The target is bacterial peptide deformylase.

Target sequence: MHVRVETEPNNELRVRSNEVPPSELGSARIKKLISDLTETMRAENGCGIAAPQVGIHERVIIVDPGNGPRAYVNPKIVSRSLRTFSFEEGCLSVPGVWGMVKRHRSVKVRAHDENGIEVSLQATDLEAVILQHEIDHLDGVLFIDRVEKITRLPNHQIL

Starting binder sequence: QEISDPARVLVAFLDPESRALFERLVREHPRIRARVEGDHLRVTVETEEGVEVYELPINRRRI

Structure prediction before any mutation:
């Protein structure tokens, strides 16, 4: 089901999300949440979404850097590259705003998949950017908290 | 080859034809540069016959 995306200002976006308990990993309930998040992300033409963006404070994200959506439950960044770069980000929850954010070029993430199976990935480039962005949502952090320079504002102005 | 970090990331936002062209150019030309210029990926290829420039539209998506 396509669900309404929460947008700033909204305190729901600032709540730290809870871990999905082990007993719920791979459950029908979490699979339904993953399905709803995926459908919502696609309907909004996004490359990622986190559960708090639909008002659900659980640590579930969807990431699609161009090779199909993947769900990560209880994702945790376990290592980060020293090298960073600035990338122009936009967010479904901050409509019309774009800005330059410094991100690690690569990250290693541990999580569970939609079936409750442990996974580990070494992500680079767009996938690494999306993962850092979506995991921030789980901690109540929006990209505008990290922005170095706003490049676009509502009303289609480029700064 | 000099492909900036933002350019490498934004390859994912090229349409299929532009992405295929970019991937072919990278494979075929050791003297290639790519950088982001506004809403385009600017690709510069140095060949024996001279310099070729391609402007590939980027379709940015929110993340």
């Amino acid at each position: 089901m396509h669900v309404r995306v929460e947008t700033e200002p909204n305190n729901e976006l600032r709540v730290r999300s809870n871990e999905v308990p082990p007993s719920e990993l791979g459950s029908a309930r979490i699979k339904k949440l993953i399905s709803d998040l995926t459908e919502t992300m696609r309907a909004e033409n996004g490359c990622g979404i986190a559960a708090p963006q639909v008002g659900i404070h659980e640590r579930v994200i969807i990431v699609d850097p161009g090779n199909g959506p993947r769900a990560y439950v209880n994702p945790k960044i376990v290592s980060r590259s020293l090298r960073t770069f600035s990338f122009e980000e936009g967010c479904l929850s901050v409509p019309g705003v774009w800005g330059m954010v410094k991100r690690h070029r690569s990250v290693k993430v541990r999580a569970h998949d939609e079936n409750g199976i442990e996974v580990s990935l070494q992500a680079t480039d767009l996938e690494a950017v999306i993962l850092q962005h979506e995991i921030d949502h789980l901690d109540g952090v929006l990209f505008i908290d990290r922005v170095e320079k706003i490049t676009r504002l509502p009303n289609h102005q480029i700064l | 080859q000099e492909i900036s970090d933002p350019a490498r990331v934004l390859v994912a936002f090229l349409d299929p034809e532009s992405r295929a062209l970019f991937e072919r150019l990278v494979r075929e030309h050791p003297r290639i540069r790519a950088r982001v210029e506004g809403d385009h990926l600017r690709v510069t290829v140095e060949t024996e016959e001279g310099v070729e420039v391609y402007e590939l539209p980027i379709n940015r998506r929110r993340i």

All structures and binding effects here are computed estimates that only experiments could confirm.

## Round 1: Asp5, Arg62 and Ile63

Changing binder Asp5 to Glu, Arg62 to Ser and Ile63 to His gives far weaker predicted binding than the parent sequence, here the starting design. In the parent, Asp5 forms salt bridges with target Arg83 and Arg105, Arg62 lies against target Leu92 and Trp98, and Ile63 against target Ile130 and His133. The variant cannot be placed reliably, and no single replacement can be blamed.

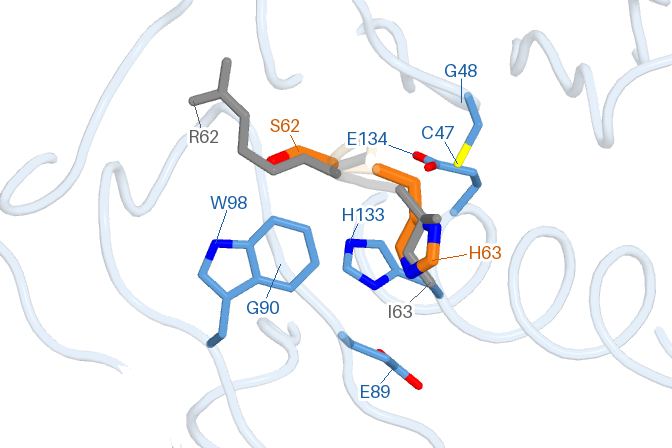
Binder Ile63 to His and Arg62 to Ser near target Trp98 and His133, with old side chains gray, new ones orange and target residues blue. Each close-up shows one of several predicted models, with close polar atoms joined by dashes; only those that persist from model to model count as bonds in the text.

## Round 2: Ile63

With Ile63 to Met in place, the binder is expected to bind about as well as the parent sequence. The flexible, nonpolar methionine keeps the terminal residue's contacts, reaches target Val129 and hydrogen-bonds through its backbone to target Gln53. Binder Arg61 loses its hydrogen bond to target Asn45, perhaps offsetting these gains. The replacement is not kept.

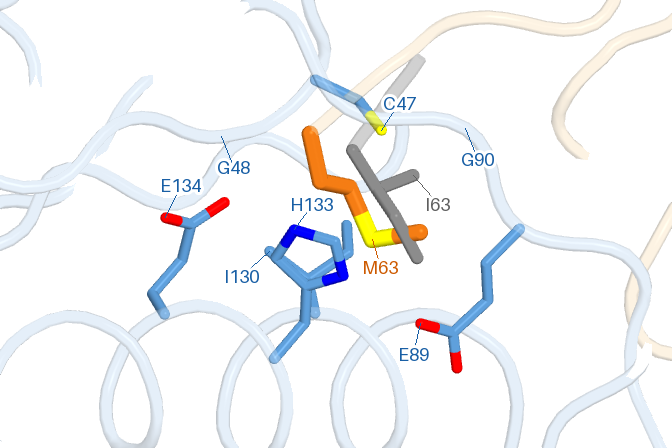
Binder Ile63 to Met near target Cys47, Ile130 and His133.

## Round 3: Asp39

After binder Asp39 to Phe, predicted binding falls far below that of the parent sequence. This loop aspartate forms a salt bridge with target Arg152, which a bulky, uncharged ring cannot reproduce. Losing that pairing may contribute, but the variant yields no dependable complex to inspect.

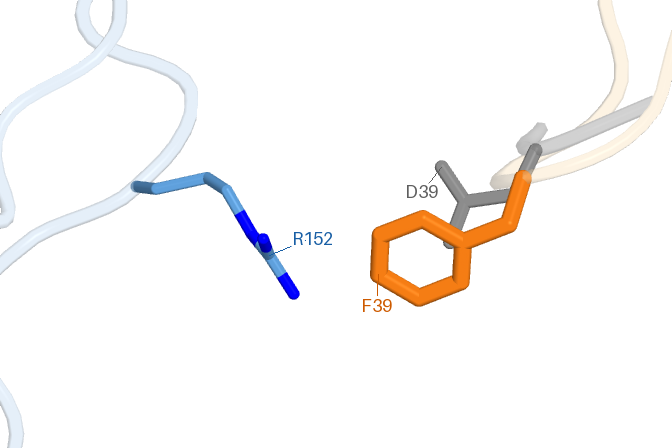
Binder Asp39 to Phe, shown with target Arg152.

## Round 4: Asp39

Relative to the parent sequence, the Asp39 to Ser binder is predicted to bind worse. Serine gives up the salt bridge to target Arg152 and finds no lasting contact in exchange. Since a small polar residue and a large aromatic one both fall short, the negative charge probably matters.

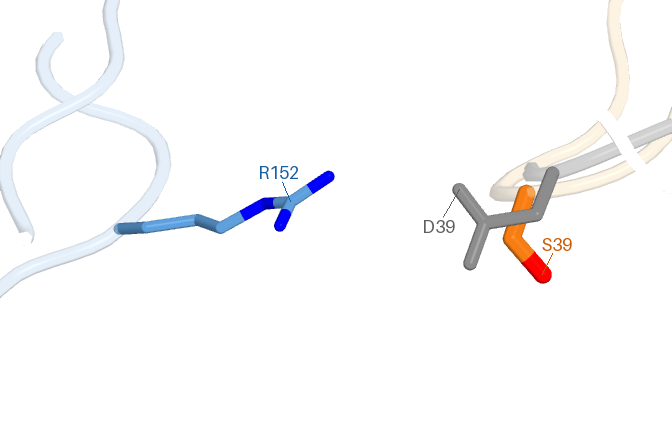
Binder Asp39 to Ser, shown with target Arg152.

## Round 5: Arg61

Changing binder Arg61 to Ile gives much weaker computed binding than the parent sequence. The arginine, in the C-terminal loop, hydrogen-bonds to target Asn45 and the Gly46 backbone while resting on Cys47. Isoleucine's short, branched side chain has neither charge nor hydrogen-bond donors, a possible reason why the variant finds no convincing placement.

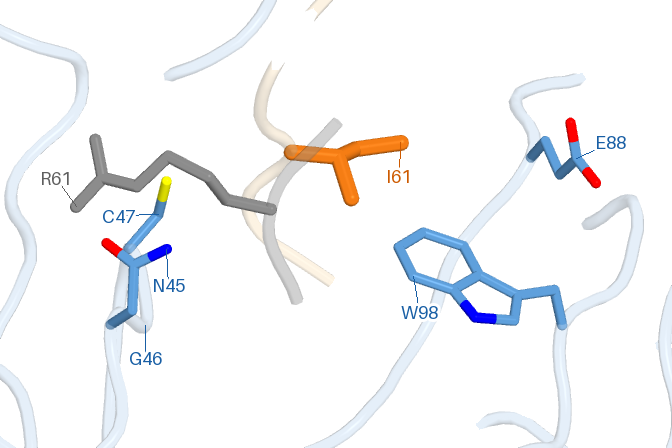
Binder Arg61 to Ile, overlaid on the parent's pose, near target Asn45, Gly46 and Cys47.

## Round 6: Leu10, Ala12 and Arg62

With Leu10 to Tyr, Ala12 to Gly and Arg62 to Leu in place, the binder is modelled to bind worse than the parent sequence. Local contacts change little: Tyr10 still meets target Phe87, Gly12 remains peripheral, and Leu62 keeps the arginine's packing and backbone hydrogen bond to target Cys47. Elsewhere, binder Phe13 gains contact with target Phe87, but Asp39 loses its bridge to target Arg152 and Arg61 its bond to target Asn45. These losses, or glycine loosening the first helix, may explain the decline.

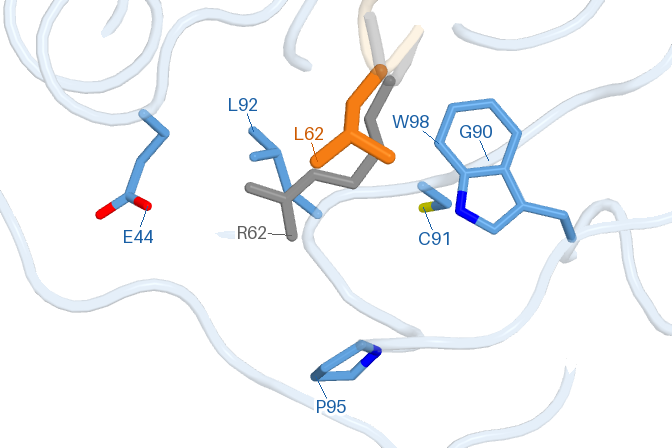
Binder Arg62 to Leu near target Cys91, Leu92 and Trp98.

## Round 7: Val9

After binder Val9 to Ala, predicted binding rises above that of the parent sequence. From the first helix, both side chains touch target Phe85, Phe87, Asp125 and Leu126, so contacts alone do not explain the gain. Alanine favors helices and may fit this largely nonpolar patch more comfortably. Ala9 is carried forward.

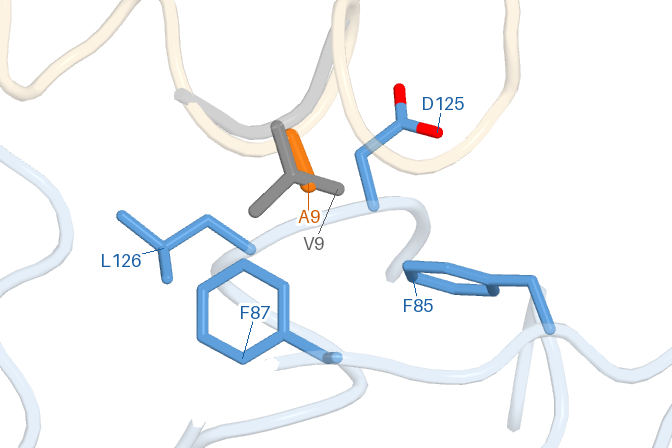
Binder Val9 to Ala among target Phe85, Phe87, Asp125 and Leu126.

## Round 8: Asp39, Arg62 and Ile63

Relative to the new parent sequence, a binder with Asp39 to Glu, Arg62 to Tyr and Ile63 to Tyr is expected to bind far worse. Yet Glu39 retains the bridge to target Arg152, Tyr62 adds a hydrogen bond to the target Gly96 backbone, and Tyr63 reaches target Phe87, Val129 and the Glu88 backbone. The contacts leave the loss unexplained, although accommodating the rings could introduce strain. A more extensive interface need not be a more favorable one.

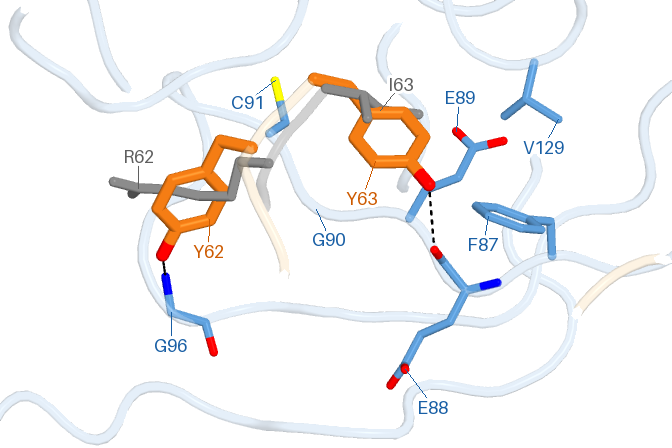
Binder Ile63 to Tyr and Arg62 to Tyr near target Phe87, Glu88 and Gly96.

## Round 9: Arg8, Arg60 and Arg62

Changing binder Arg8 to Val, Arg60 to Glu and Arg62 to Glu gives far weaker predicted binding than the parent sequence. In the parent, Arg8 rests against target Asp125, and Arg60 forms a salt bridge with target Glu88. Reversing the charge at binder position 60 could turn attraction into repulsion, but the variant has no trustworthy bound structure and the replacements cannot be separated.

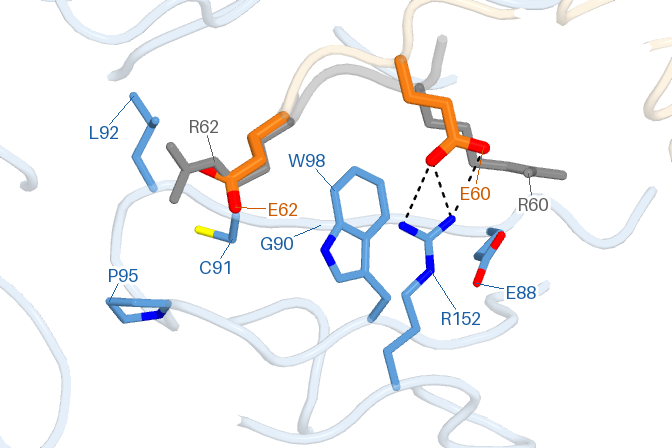
Binder Arg62 to Glu and Arg60 to Glu near target Glu88, Trp98 and Arg152.

## Round 10: Pro6

With Pro6 to Glu in place, the binder is predicted to bind better than the parent sequence. Proline sits against target Phe85, whereas glutamate only grazes target Phe85, Ser86, Glu88 and Met100. No new contact accounts for the gain; removing proline's rigid ring may let the first helix settle differently. Glu6 is carried forward with Ala9.

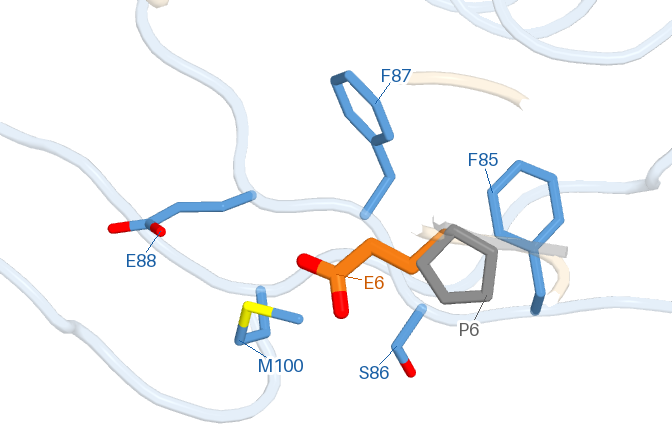
Binder Pro6 to Glu near target Phe85, Phe87 and Met100.

## Round 11: Phe13, Arg60 and Arg61

After binder Phe13 to Asn, Arg60 to Leu and Arg61 to Lys, computed binding drops far below that of the parent sequence. Asn13 largely surrenders the ring's packing against target Cys47 and Leu126. Leu60 still touches target Trp98 but cannot pair with target Glu88, and Lys61 lacks the arginine's hydrogen bonds. Any of these losses could contribute.

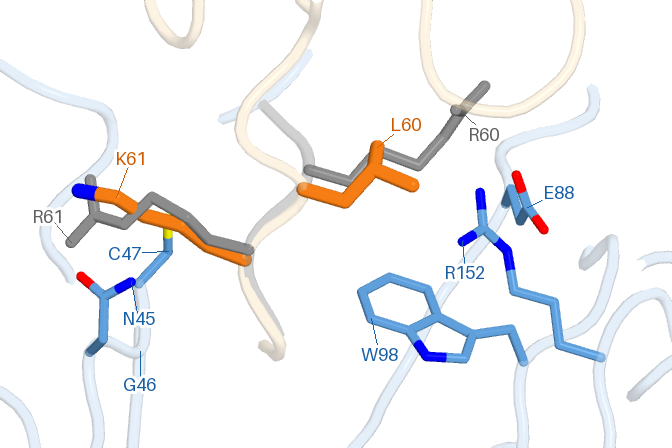
Binder Arg61 to Lys and Arg60 to Leu near target Asn45, Glu88 and Trp98.

## Round 12: Ile63

Relative to the current parent sequence, the Ile63 to Met binder is modelled to bind about equally well. Methionine adds contact with target Cys47 and Val129 and a backbone hydrogen bond to target Leu92. As in round 2, binder Arg61 loses its bond to target Asn45, suggesting a similar trade. Ile63 stays.

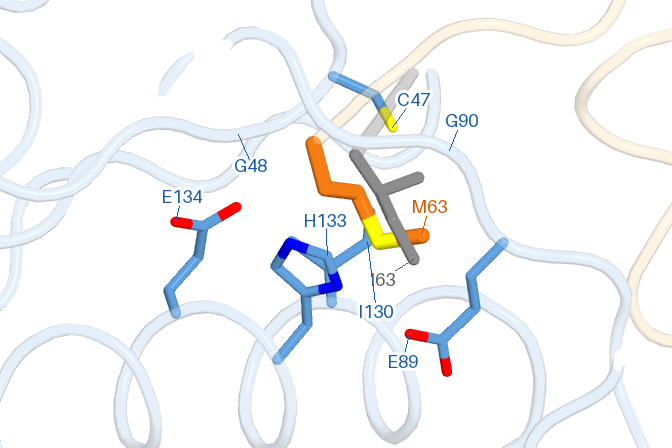
Binder Ile63 to Met near target Gly90, Ile130 and His133.

## Round 13: Arg61

Changing binder Arg61 to Leu gives weaker predicted binding than the parent sequence. Leucine preserves contact with target Cys47 but cannot hydrogen-bond to target Asn45 or Gly46 through its side chain. Together with round 5, this suggests that nonpolar packing alone is insufficient here.

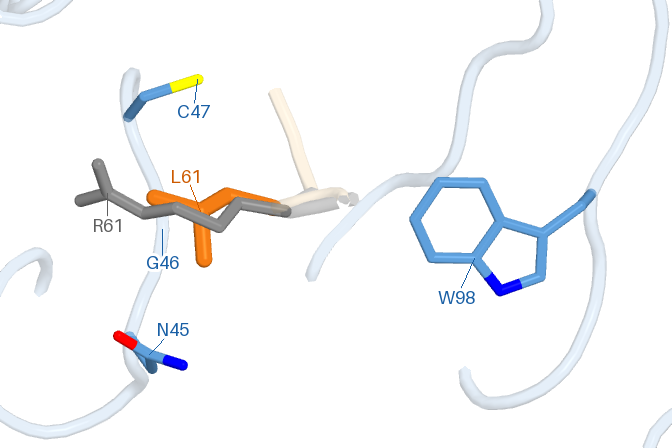
Binder Arg61 to Leu near target Asn45, Gly46 and Cys47.

## Round 14: Arg61

With Arg61 to Lys in place, the binder's expected affinity roughly matches that of the parent sequence. Like leucine, lysine touches target Cys47 without the hydrogen bonds, so a long, positively charged side chain appears to matter more than those bonds do. It also seems unlikely that lysine alone causes the decline in round 11. The parent is retained.

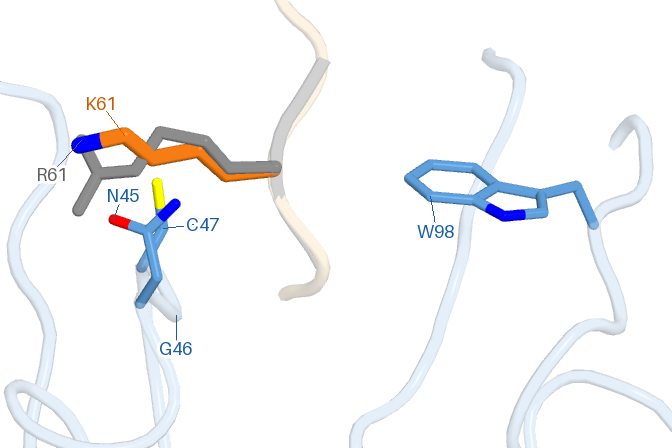
Binder Arg61 to Lys near target Asn45, Gly46 and Cys47.

## Round 15: Glu6

After binder Glu6 to Tyr, predicted binding stays about level with the parent sequence. Tyrosine lies against target Phe87, Glu88 and Met100, while contact with target Leu126 shifts from binder Ala9 to Ala12. That such different residues perform alike suggests round 10 benefits mainly from removing proline. Glu6 remains.

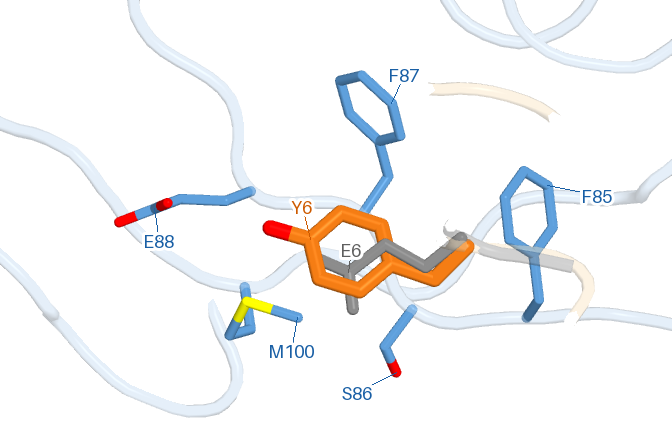
Binder Glu6 to Tyr near target Phe87, Glu88 and Met100.

## Round 16: Leu10, Arg61 and Ile63

Relative to the parent sequence, a binder with Leu10 to Ala, Arg61 to Lys and Ile63 to Met is predicted to bind better. Ala10 only brushes target Phe87, which binder Phe13 now reaches, and binder Ala12 takes over from Ala9 against target Leu126. Lys61 lies along target Asn45, Gly46 and Cys47, while Met63 adds target Val129 and a backbone hydrogen bond to target Leu92. Lys61 and Met63 are each neutral alone, so trimming Leu10 may help, but Ala10 is never tested alone and the gain may require the combination. All three are kept.

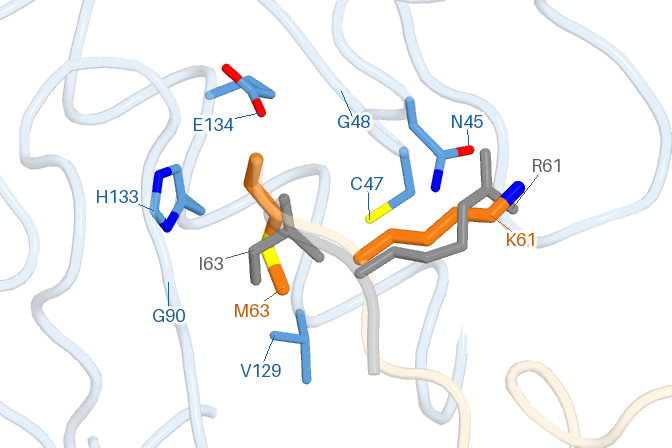
Binder Ile63 to Met and Arg61 to Lys near target Asn45, Val129 and His133.

## What the predictions favor

The best design combines Pro6 to Glu, Val9 to Ala, Leu10 to Ala, Arg61 to Lys and Ile63 to Met. Its interface is modelled with confidence, and its predicted binding is far better than the starting design's.

Final binder sequence: QEISDEARAAVAFLDPESRALFERLVREHPRIRARVEGDHLRVTVETEEGVEVYELPINRKRM

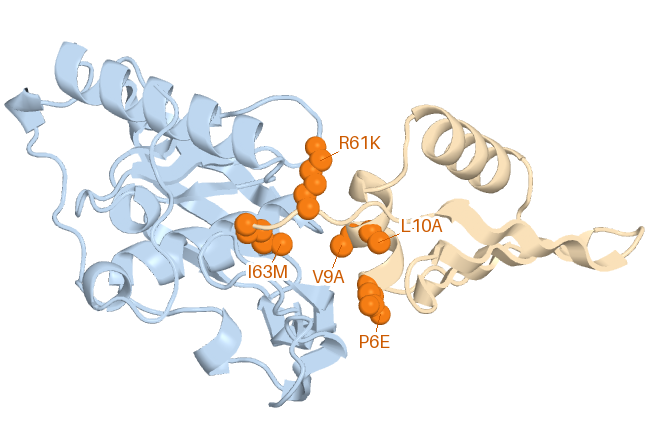
The final complex, with the target pale blue, the binder pale orange and side chains that differ from the start as orange spheres.

The predictions favor a binder helix presenting small side chains to target Phe85, Phe87 and Leu126: alanine at position 9, and possibly at 10 and 12, beside an aromatic Phe13. Position 6 accepts glutamate or tyrosine in preference to proline. Binder Asp5 pairs with target Arg83 and Arg105, though neither it nor Phe13 is tested alone.

In the binder's loops, they favor an acidic residue at 39 facing target Arg152, arginine or lysine at 61, and isoleucine or methionine at 63 against target Ile130 and His133. Arg60, paired with target Glu88, and Arg62, against target Trp98, seem worth keeping, although that evidence comes only from combined replacements. The predictions discourage neutralizing position 39 or making 61 nonpolar and, less certainly, adding acidic or bulky aromatic residues to the C-terminal loop.